A lone phenylalanine stood out among the charged side chains and leucines of a helical site on a bacterial DUF465 domain-containing protein, our target. The binder was an antibody Fv. All structures here were computational predictions, and every outcome came from scoring their interfaces, with nothing measured.

Target: MEQSATASLKEHLLATNDEYRELARQHQEFEARLSELTSLSYPTEEEILEESLLKKKKLLLKDKMEAIMSRYKRQVVGK

Starting design: VH: EVQLQQSGPELVKPGASVKVSCKASGYTFTDYGMYWVKQNHGESLEWIAYIEPKLGQTFYNQKFQGKATVTLDKSSSTAFMHLNSLTSEDSAVYYCARDDDYRLFWGQGTLVTVSA VL: QAVVTQESALTTSPGETVTLTCRSSTGAVTNFNFANWVQEKPDHLFSGLIGVTTLRGPGVPARFSGSLTGDKAVLTITGAQTEDEAIYFCALEYGVHLVFGGGTKLTVL

Backbone model:
């Protein structure tokens, strides 16, 4: 029930909140690049650094998205 | 409170060397990398180097290869930049800047003046 | 060798919205250039505002926002204040290399 309500709120925010939508797009782009980097058999020193930094950046984007969702949940519940 | 405290101003002669320090506090030193930046004539900014603090891996702007050497001391939470063979073109303000993945957090700057 | 280009100067008034741009000589700015915005106030006081194109640093006023618009990174100040008079630098990453723009001098009258 909470997962279904959360999925519905995410869908709503993607449709109505420009900041949330942009963060989600950035997160998806970073996730795709990380997938490419983790598939490398012999990454360069620069690619190893890139992977480490992108993991941290992706986490920060997710934290911001979660903050937006939490604020919206408070408004919808009325408390 | 995050702080980057840089060493004081340096007045040196051509051909000398200088070592700029950047002491970090208020965070876990090994969690964030450090940029070094030169401000030319109070206007333009140039990236000098980046040092990754866990493994000490360094990356340099080609223009500063051989001129600058960056290091760190984990036990004192201090980053260092050594400039060698100084000329008047090296006179500038030098900054350390922490990359906290949100934005750059800047030290107060270190004025280096190279004068005959 | 990448060149990062910004407006040299802009003038605005308190309460107005102003937009600063950041262009790359190598093509469109993307999220993989991790655009940074930095404010310089008198006596070499540098403060980071934005990183990763969009992320406002802790303690940075909400009137500052970063985005990609067209082929550029953009800093928007919504409701400019007199204390926002400063020089604003953008920096773009190319791999592990960081390239600064020439800075935009913002005057608030």
């Amino acid at each position: 029930m909470e997962q279904s309500a959360t999925a519905s709120l995410k869908e709503h925010l993607l449709a109505t909140n420009d900041e949330y939508r942009e963060l989600a797009r950035q997160h998806q782009e970073f996730e795709a690049r990380l997938s490419e980097l983790t598939s490398l058999s012999y990454p360069t020193e620069e690619e190893i650094l890139e992977e480490s930094l992108l993991k941290k950046k992706k986490l920060l984007l997710k934290d911001k998205m979660e903050a937006i969702m939490s604020r919206y949940k408070r408004q919808v519940v009325g408390k | 409170e995050v702080q980057l405290q840089q060493s004081g101003p340096e007045l040196v002669k051509p051909g000398a060397s200088v070592k700029v320090s950047c002491k970090a506090s208020g965070y876990t030193f090994t969690d964030y990398g450090m940029y070094w930046v030169k401000q030319n004539h109070g206007e333009s900014l140039e990236w000098i180097a980046y040092i990754e603090p866990k493994l000490g891996q360094t990356f340099y702007n080609q223009k500063f290869q051989g001129k600058a050497t960056v290091t760190l001391d984990k036990s004192s939470s201090t980053a260092f930049m050594h400039l060698n063979s100084l000329t008047s073109e090296d006179s500038a303000v030098y900054y350390c800047a922490r990359d906290d993945d949100y934005r750059l957090f800047w030290g107060q700057g270190t004025l280096v003046t190279v004068s005959a | 060798q990448a060149v990062v280009t910004q407006e040299s100067a802009l003038t605005t008034s308190p309460g107005e919205t102003v937009t600063l741009t950041c262009r790359s000589s190598t093509g469109a700015v993307t999220n993989f250039n991790f655009a940074n915005w930095v404010q310089e106030k008198p006596d070499h006081l540098f403060s980071g505002l934005i990183g990763v194109t969009t992320l406002r640093g802790p303690g940075v006023p909400a009137r500052f926002s970063g985005s990609l618009t067209g082929d550029k990174a953009v800093l928007t100040i919504t409701g400019a204040q007199t204390e926002d008079e400063a020089i604003y630098f953008c920096a773009l990453e190319y791999g592990v290399h960081l390239v600064f723009g020439g800075g935009t001098k913002l005057t608030v009258l």

That phenylalanine was F30. Target residues carry no prefix, while H: and L: mark the antibody's heavy and light chains, each numbered sequentially. Every mutant was built on the current lead and compared with it, beginning with the starting design.

## Mutant 1

H:D31G + L:F32Y changed a CDR-H1 aspartate whose backbone hydrogen-bonded to K56, and a CDR-L1 ring lying against E29, F30 and R33. Predicted affinity fell sharply. No reliable pose emerged, leaving the cause unclear.

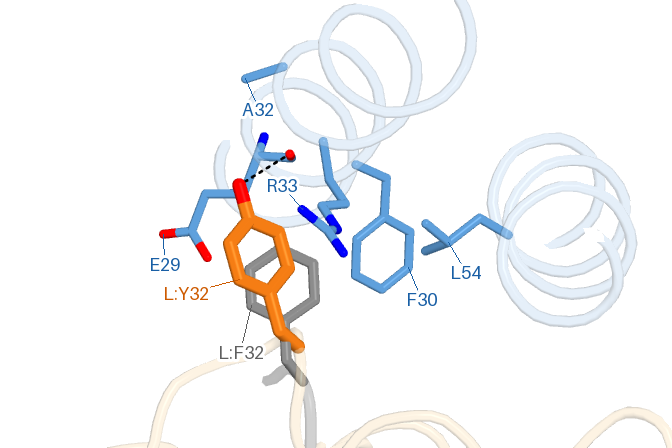
L:F32Y near E29, F30 and R33, with the old side chain gray, the new one orange and target residues blue. The close-ups each come from a single predicted structure, whose polar contacts are dashed; the text counts only contacts that most of the models share.

## Mutant 2

In L:R56F + L:V96H, the CDR-L2 arginine had sat near the like-charged K64, and the CDR-L3 valine had touched E46 and L49. This mutant scored far below the current lead. Its placement was uncertain, and any benefit from removing the repulsion went unseen.

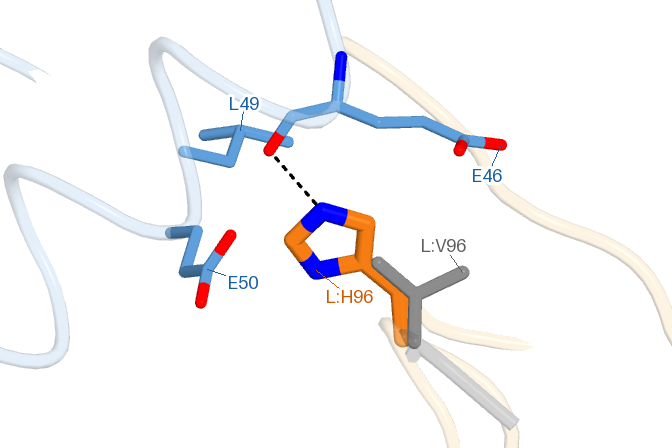
L:V96H beside E46, L49 and E50.

## Mutant 3

H:D101Y + L:L55Q replaced a CDR-H3 aspartate that salt-bridged K56 and touched L60, plus a CDR-L2 leucine against L60 and L61. Predicted affinity held about steady. The tyrosine lay along L53, K56 and K57, while the glutamine met L60 and hydrogen-bonded to K64. These contacts may have offset the lost bridge.

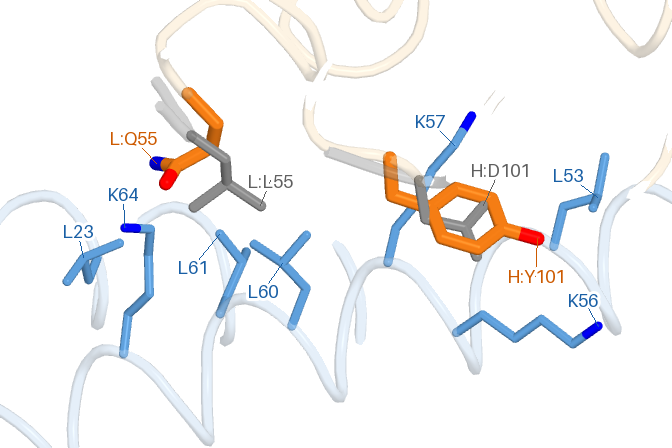
H:D101Y and L:L55Q among L53, K56, K57, L60 and K64.

## Mutant 4

H:E52I + L:V52S altered a CDR-H2 glutamate that grazed L49, and a CDR-L2 valine that contacted F30 and K57 and bonded to Q26 through its backbone. Predicted affinity was much lower, with no dependable pose. Serine may have offered F30 too little nonpolar surface, though either mutation could have been responsible.

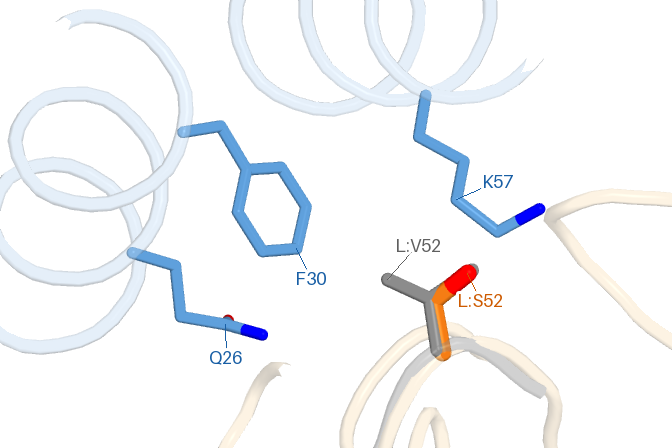
L:V52S near Q26, F30 and K57, with the mutant laid onto the earlier pose.

## Mutant 5

L:V52L + L:L55D lengthened that valine beside F30 and put a charge where leucine had met L60 and L61. Predicted affinity dropped steeply, and the complex could not be modelled with confidence. A carboxylate against leucines was a plausible but untested cause.

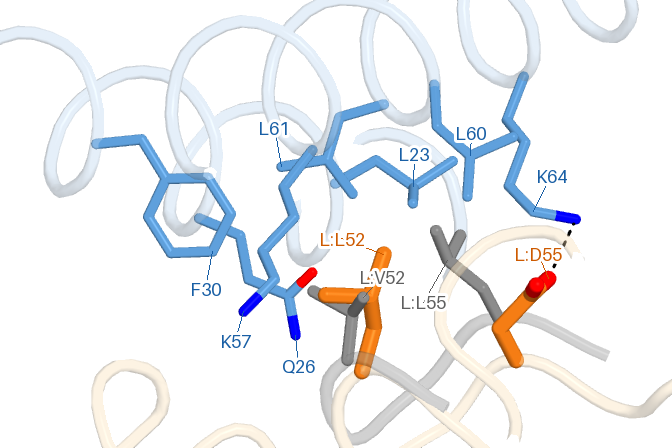
L:V52L and L:L55D near F30, K57, L60 and L61.

## Mutant 6

H:D31E + H:Y32F changed two CDR-H1 residues, one bonded to K56 through its backbone and the other just brushing it. The mutant scored level with the current lead. Both contacts persisted, suggesting that neither depended on the exact side chain.

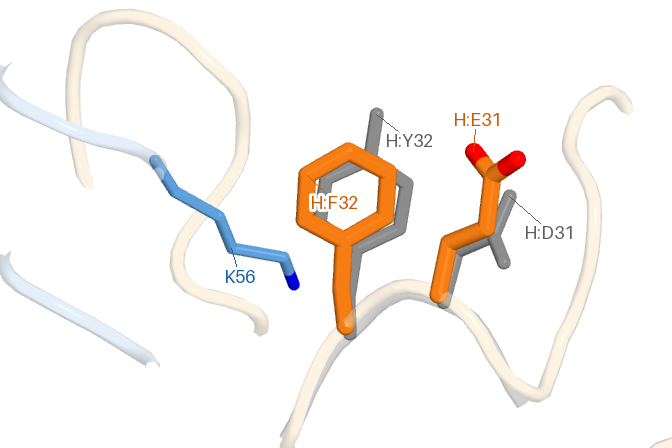
H:D31E and H:Y32F beside K56.

## Mutant 7

H:D101S + L:V52Y shortened the salt-bridge partner of K56 and enlarged the valine against F30 and K57. Predicted affinity fell. Without a trustworthy pose, lost charge pairing and crowding both remained possible explanations.

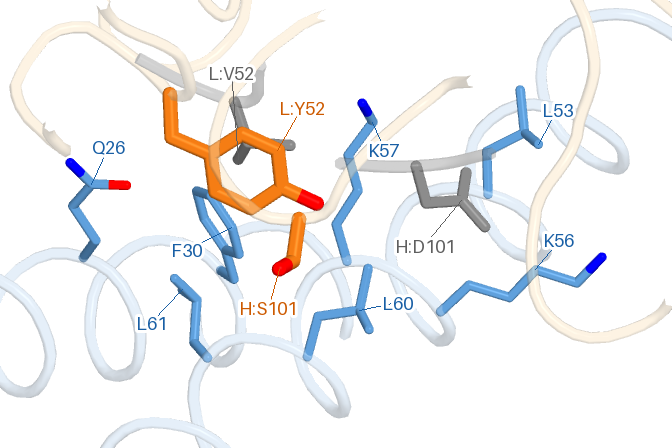
H:D101S and L:V52Y near F30, K56, K57 and L60.

## Mutant 8

H:D100E + L:F32Y extended a CDR-H3 aspartate with no consistent target contact and added a hydroxyl to the ring against E29, F30 and R33. Predicted affinity was far lower, and the pose was unresolved. Suspicion fell on the tyrosine, shared with mutant 1.

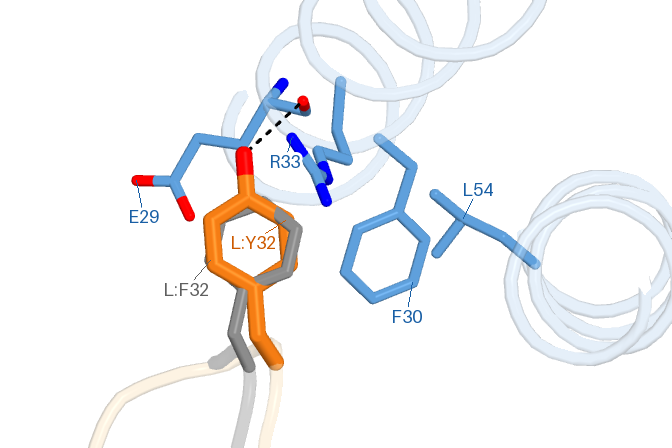
L:F32Y beside E29, F30, R33 and L54.

## Mutant 9

H:D101F alone exchanged the aspartate that bridged K56 and touched L60 for an aromatic ring. Predicted affinity rose, and this became the current lead. The ring rested against L53, K56, K57 and L60, although L:L55 lost touch with L60. Lysines have long hydrocarbon stems, and covering these and the leucines was apparently worth more than the salt bridge.

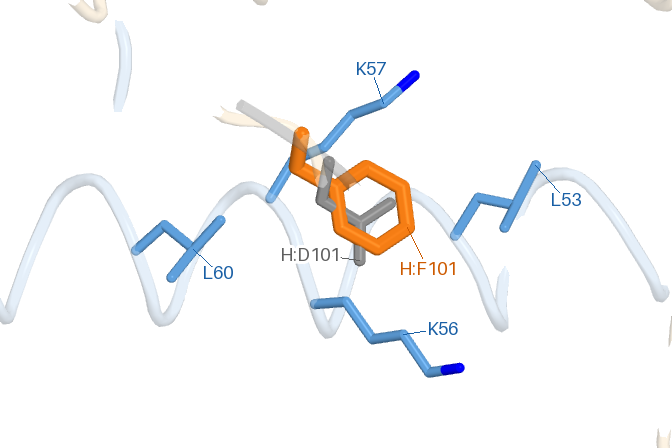
H:D101F among L53, K56, K57 and L60.

## Mutant 10

H:F101H + L:F34V changed that new ring and a CDR-L1 phenylalanine touching F30, L54 and K57. The mutant scored below the current lead. Histidine reached only K56 and L60, and valine only K57. Thinner nonpolar coverage was a likely reason, though the two effects could not be separated.

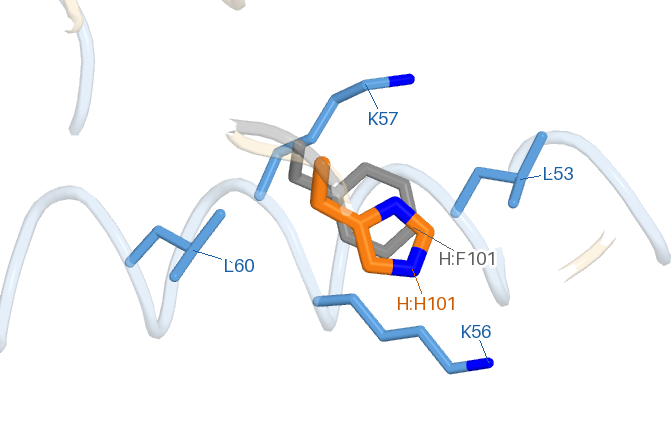
H:F101H near L53, K56, K57 and L60.

## Mutant 11

H:F101L + L:V52I placed aliphatic side chains at the position spanning L53, K56, K57 and L60, and at the valine beside Q26, F30 and K57. Predicted affinity was essentially unchanged. The pose shifted, bringing the leucine to K57, L60, L61 and K64, while the isoleucine touched Q26 and F30. A new H:D99 salt bridge to K57 may have helped balance CDR-H2 contacts lost at E46 and L49.

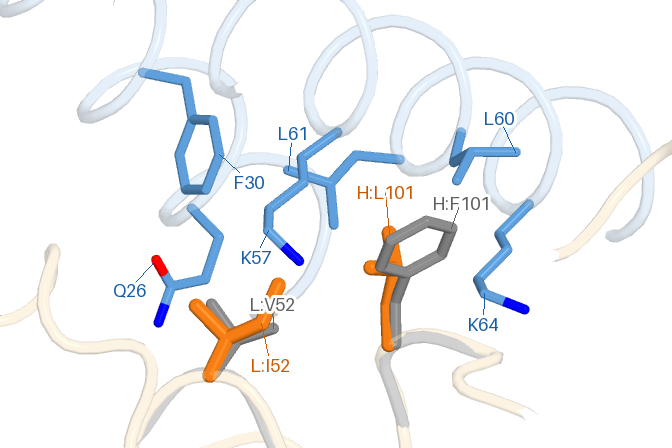
H:F101L and L:V52I near F30, K57, L60 and K64, with the old binder laid onto the new pose.

## Mutant 12

L:F32G removed the side chain that now contacted E29, F30, R33 and L54. Predicted affinity plunged. Glycine made no lasting target contact, which suggested that this patch needed covering.

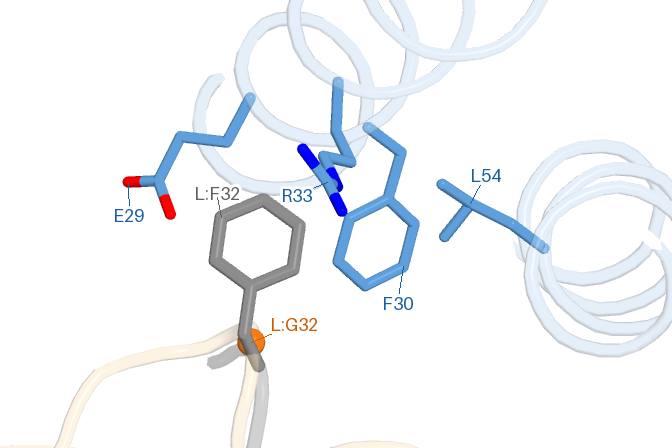
L:F32G beside E29, F30, R33 and L54.

## Mutant 13

H:Y50W + L:F32W enlarged a CDR-H2 ring against L49 and the CDR-L1 ring at the F30 patch. The pair scored far below the current lead. No convincing pose was found, so crowding by either tryptophan was only a guess.

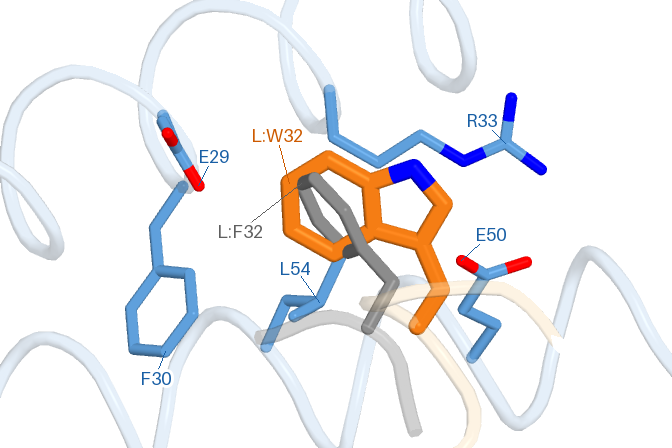
L:F32W near E29, F30, R33, E50 and L54.

## Mutant 14

L:F32Y was now tested alone, on the ring touching E29, F30, R33 and L54. Predicted affinity was much lower. Tyrosine hydrogen-bonded to the E29 backbone and kept R33, but lost F30 and L54, and the H:D31 bond to K56 disappeared. Accommodating the hydroxyl probably cost nonpolar contact, which may also explain mutants 1 and 8.

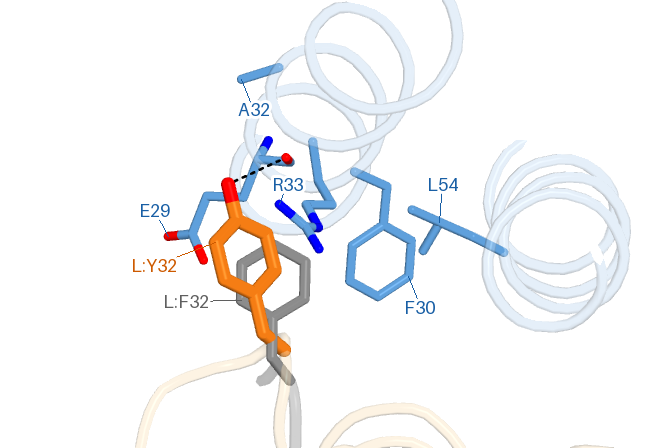
L:F32Y among E29, F30, R33 and L54.

## Mutant 15

H:Y102E + L:F32L replaced a CDR-H3 tyrosine against L60 and the same phenylalanine over E29, F30, R33 and L54. This mutant scored above the current lead and succeeded it. The glutamate formed a salt bridge with K64, and L:R56 no longer sat near that lysine. Leucine retained F30 and R33. Better charge pairing and a compact nonpolar fit could both have contributed, but neither mutation was tested alone.

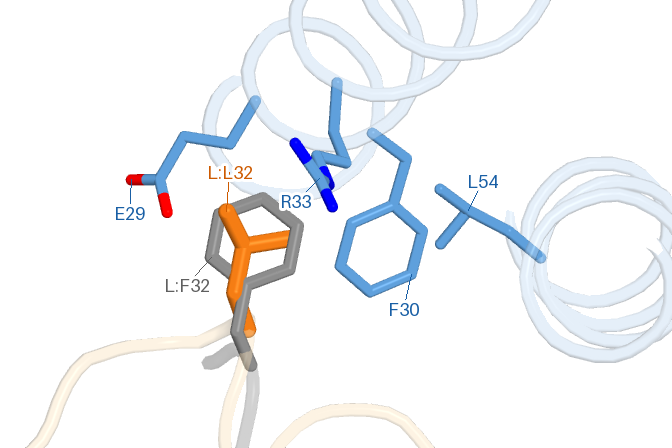
L:F32L beside E29, F30, R33 and L54.

## Mutant 16

L:N31T + L:F34V shrank two CDR-L1 residues, an asparagine hydrogen-bonded to Q26 and E29 and the ring against F30, L54 and K57. Predicted affinity was higher, and both mutations entered the current lead. Threonine hydrogen-bonded to R25 and E29 and touched Q26 and F30, while valine met F30 and K57. L:T54 reached E22, though L:V52 lost its bond to Q26. The loop may have settled better around F30. The valine had missed F30 in mutant 10, so its fit seemed to depend on context.

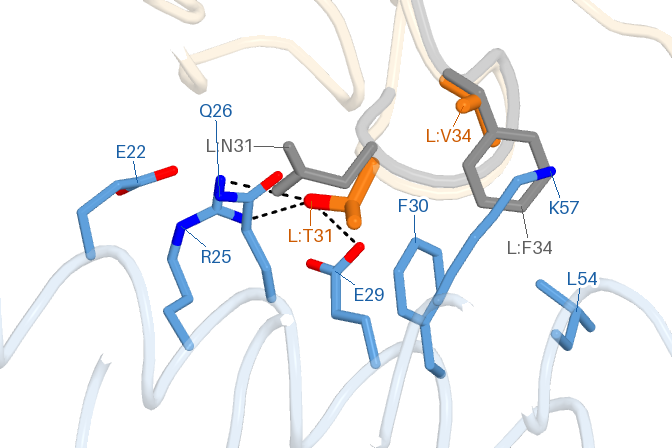
L:N31T and L:F34V near R25, Q26, E29, F30 and K57.

## Mutant 17

H:Y50R put a positive charge in place of the CDR-H2 ring against L49. Predicted affinity stayed about the same, so the tyrosine was kept. Arginine contacted L53 while H:E52 took up L49, apparently an even trade.

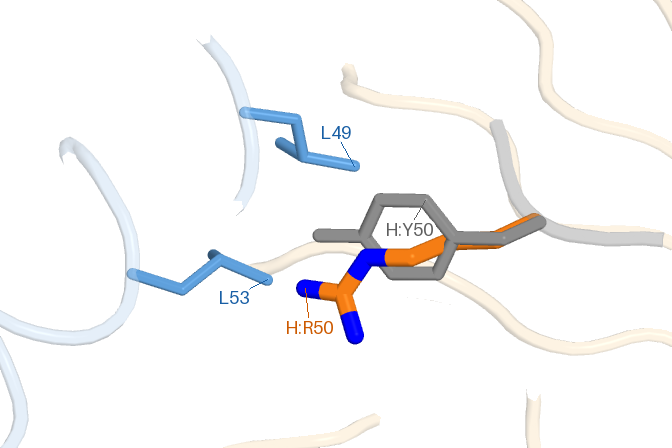
H:Y50R beside L49 and L53.

## What the target wanted

The best design was mutant 16, carrying H:D101F + H:Y102E + L:N31T + L:F32L + L:F34V. It scored far above the start, with a confidently predicted interface.

Final design: VH: EVQLQQSGPELVKPGASVKVSCKASGYTFTDYGMYWVKQNHGESLEWIAYIEPKLGQTFYNQKFQGKATVTLDKSSSTAFMHLNSLTSEDSAVYYCARDDFERLFWGQGTLVTVSA VL: QAVVTQESALTTSPGETVTLTCRSSTGAVTTLNVANWVQEKPDHLFSGLIGVTTLRGPGVPARFSGSLTGDKAVLTITGAQTEDEAIYFCALEYGVHLVFGGGTKLTVL

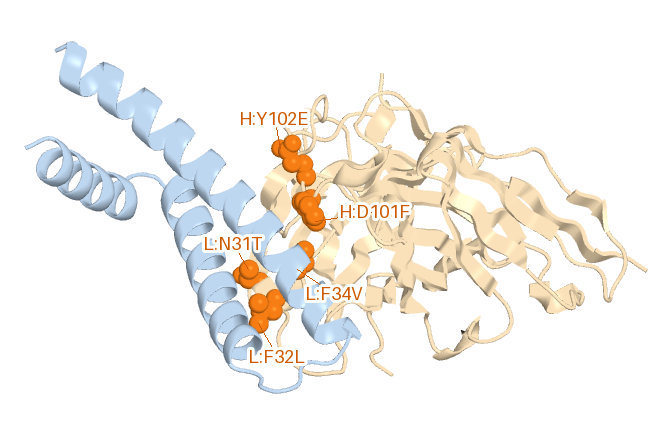
The final complex, with the target pale blue, the binder pale orange and side chains that differ from the start as orange spheres.

The predictions favored nonpolar coverage of two patches. Around F30, that meant modest side chains: leucine at L:32, valines at L:34 and L:52, and a threonine at L:31 that also hydrogen-bonded to R25 and E29. Over L53 and the stems of K56 and K57, they preferred phenylalanine to aspartate at H:101.

Charge complementarity came from glutamates at H:102 and L:93, paired with K64 and K57. The best design also kept L:L55 against L60 and L61, and H:Y50, H:F59 and L:V96 around L49, with hydrogen bonds from H:Q57 to E45, L:H97 to E46 and L:T54 to Q26.

The predictions argued most clearly against glycine or tyrosine at L:32. Tryptophan there, serine, leucine or tyrosine at L:52, and serine or histidine at H:101 also called for caution, although each was tested only alongside another mutation.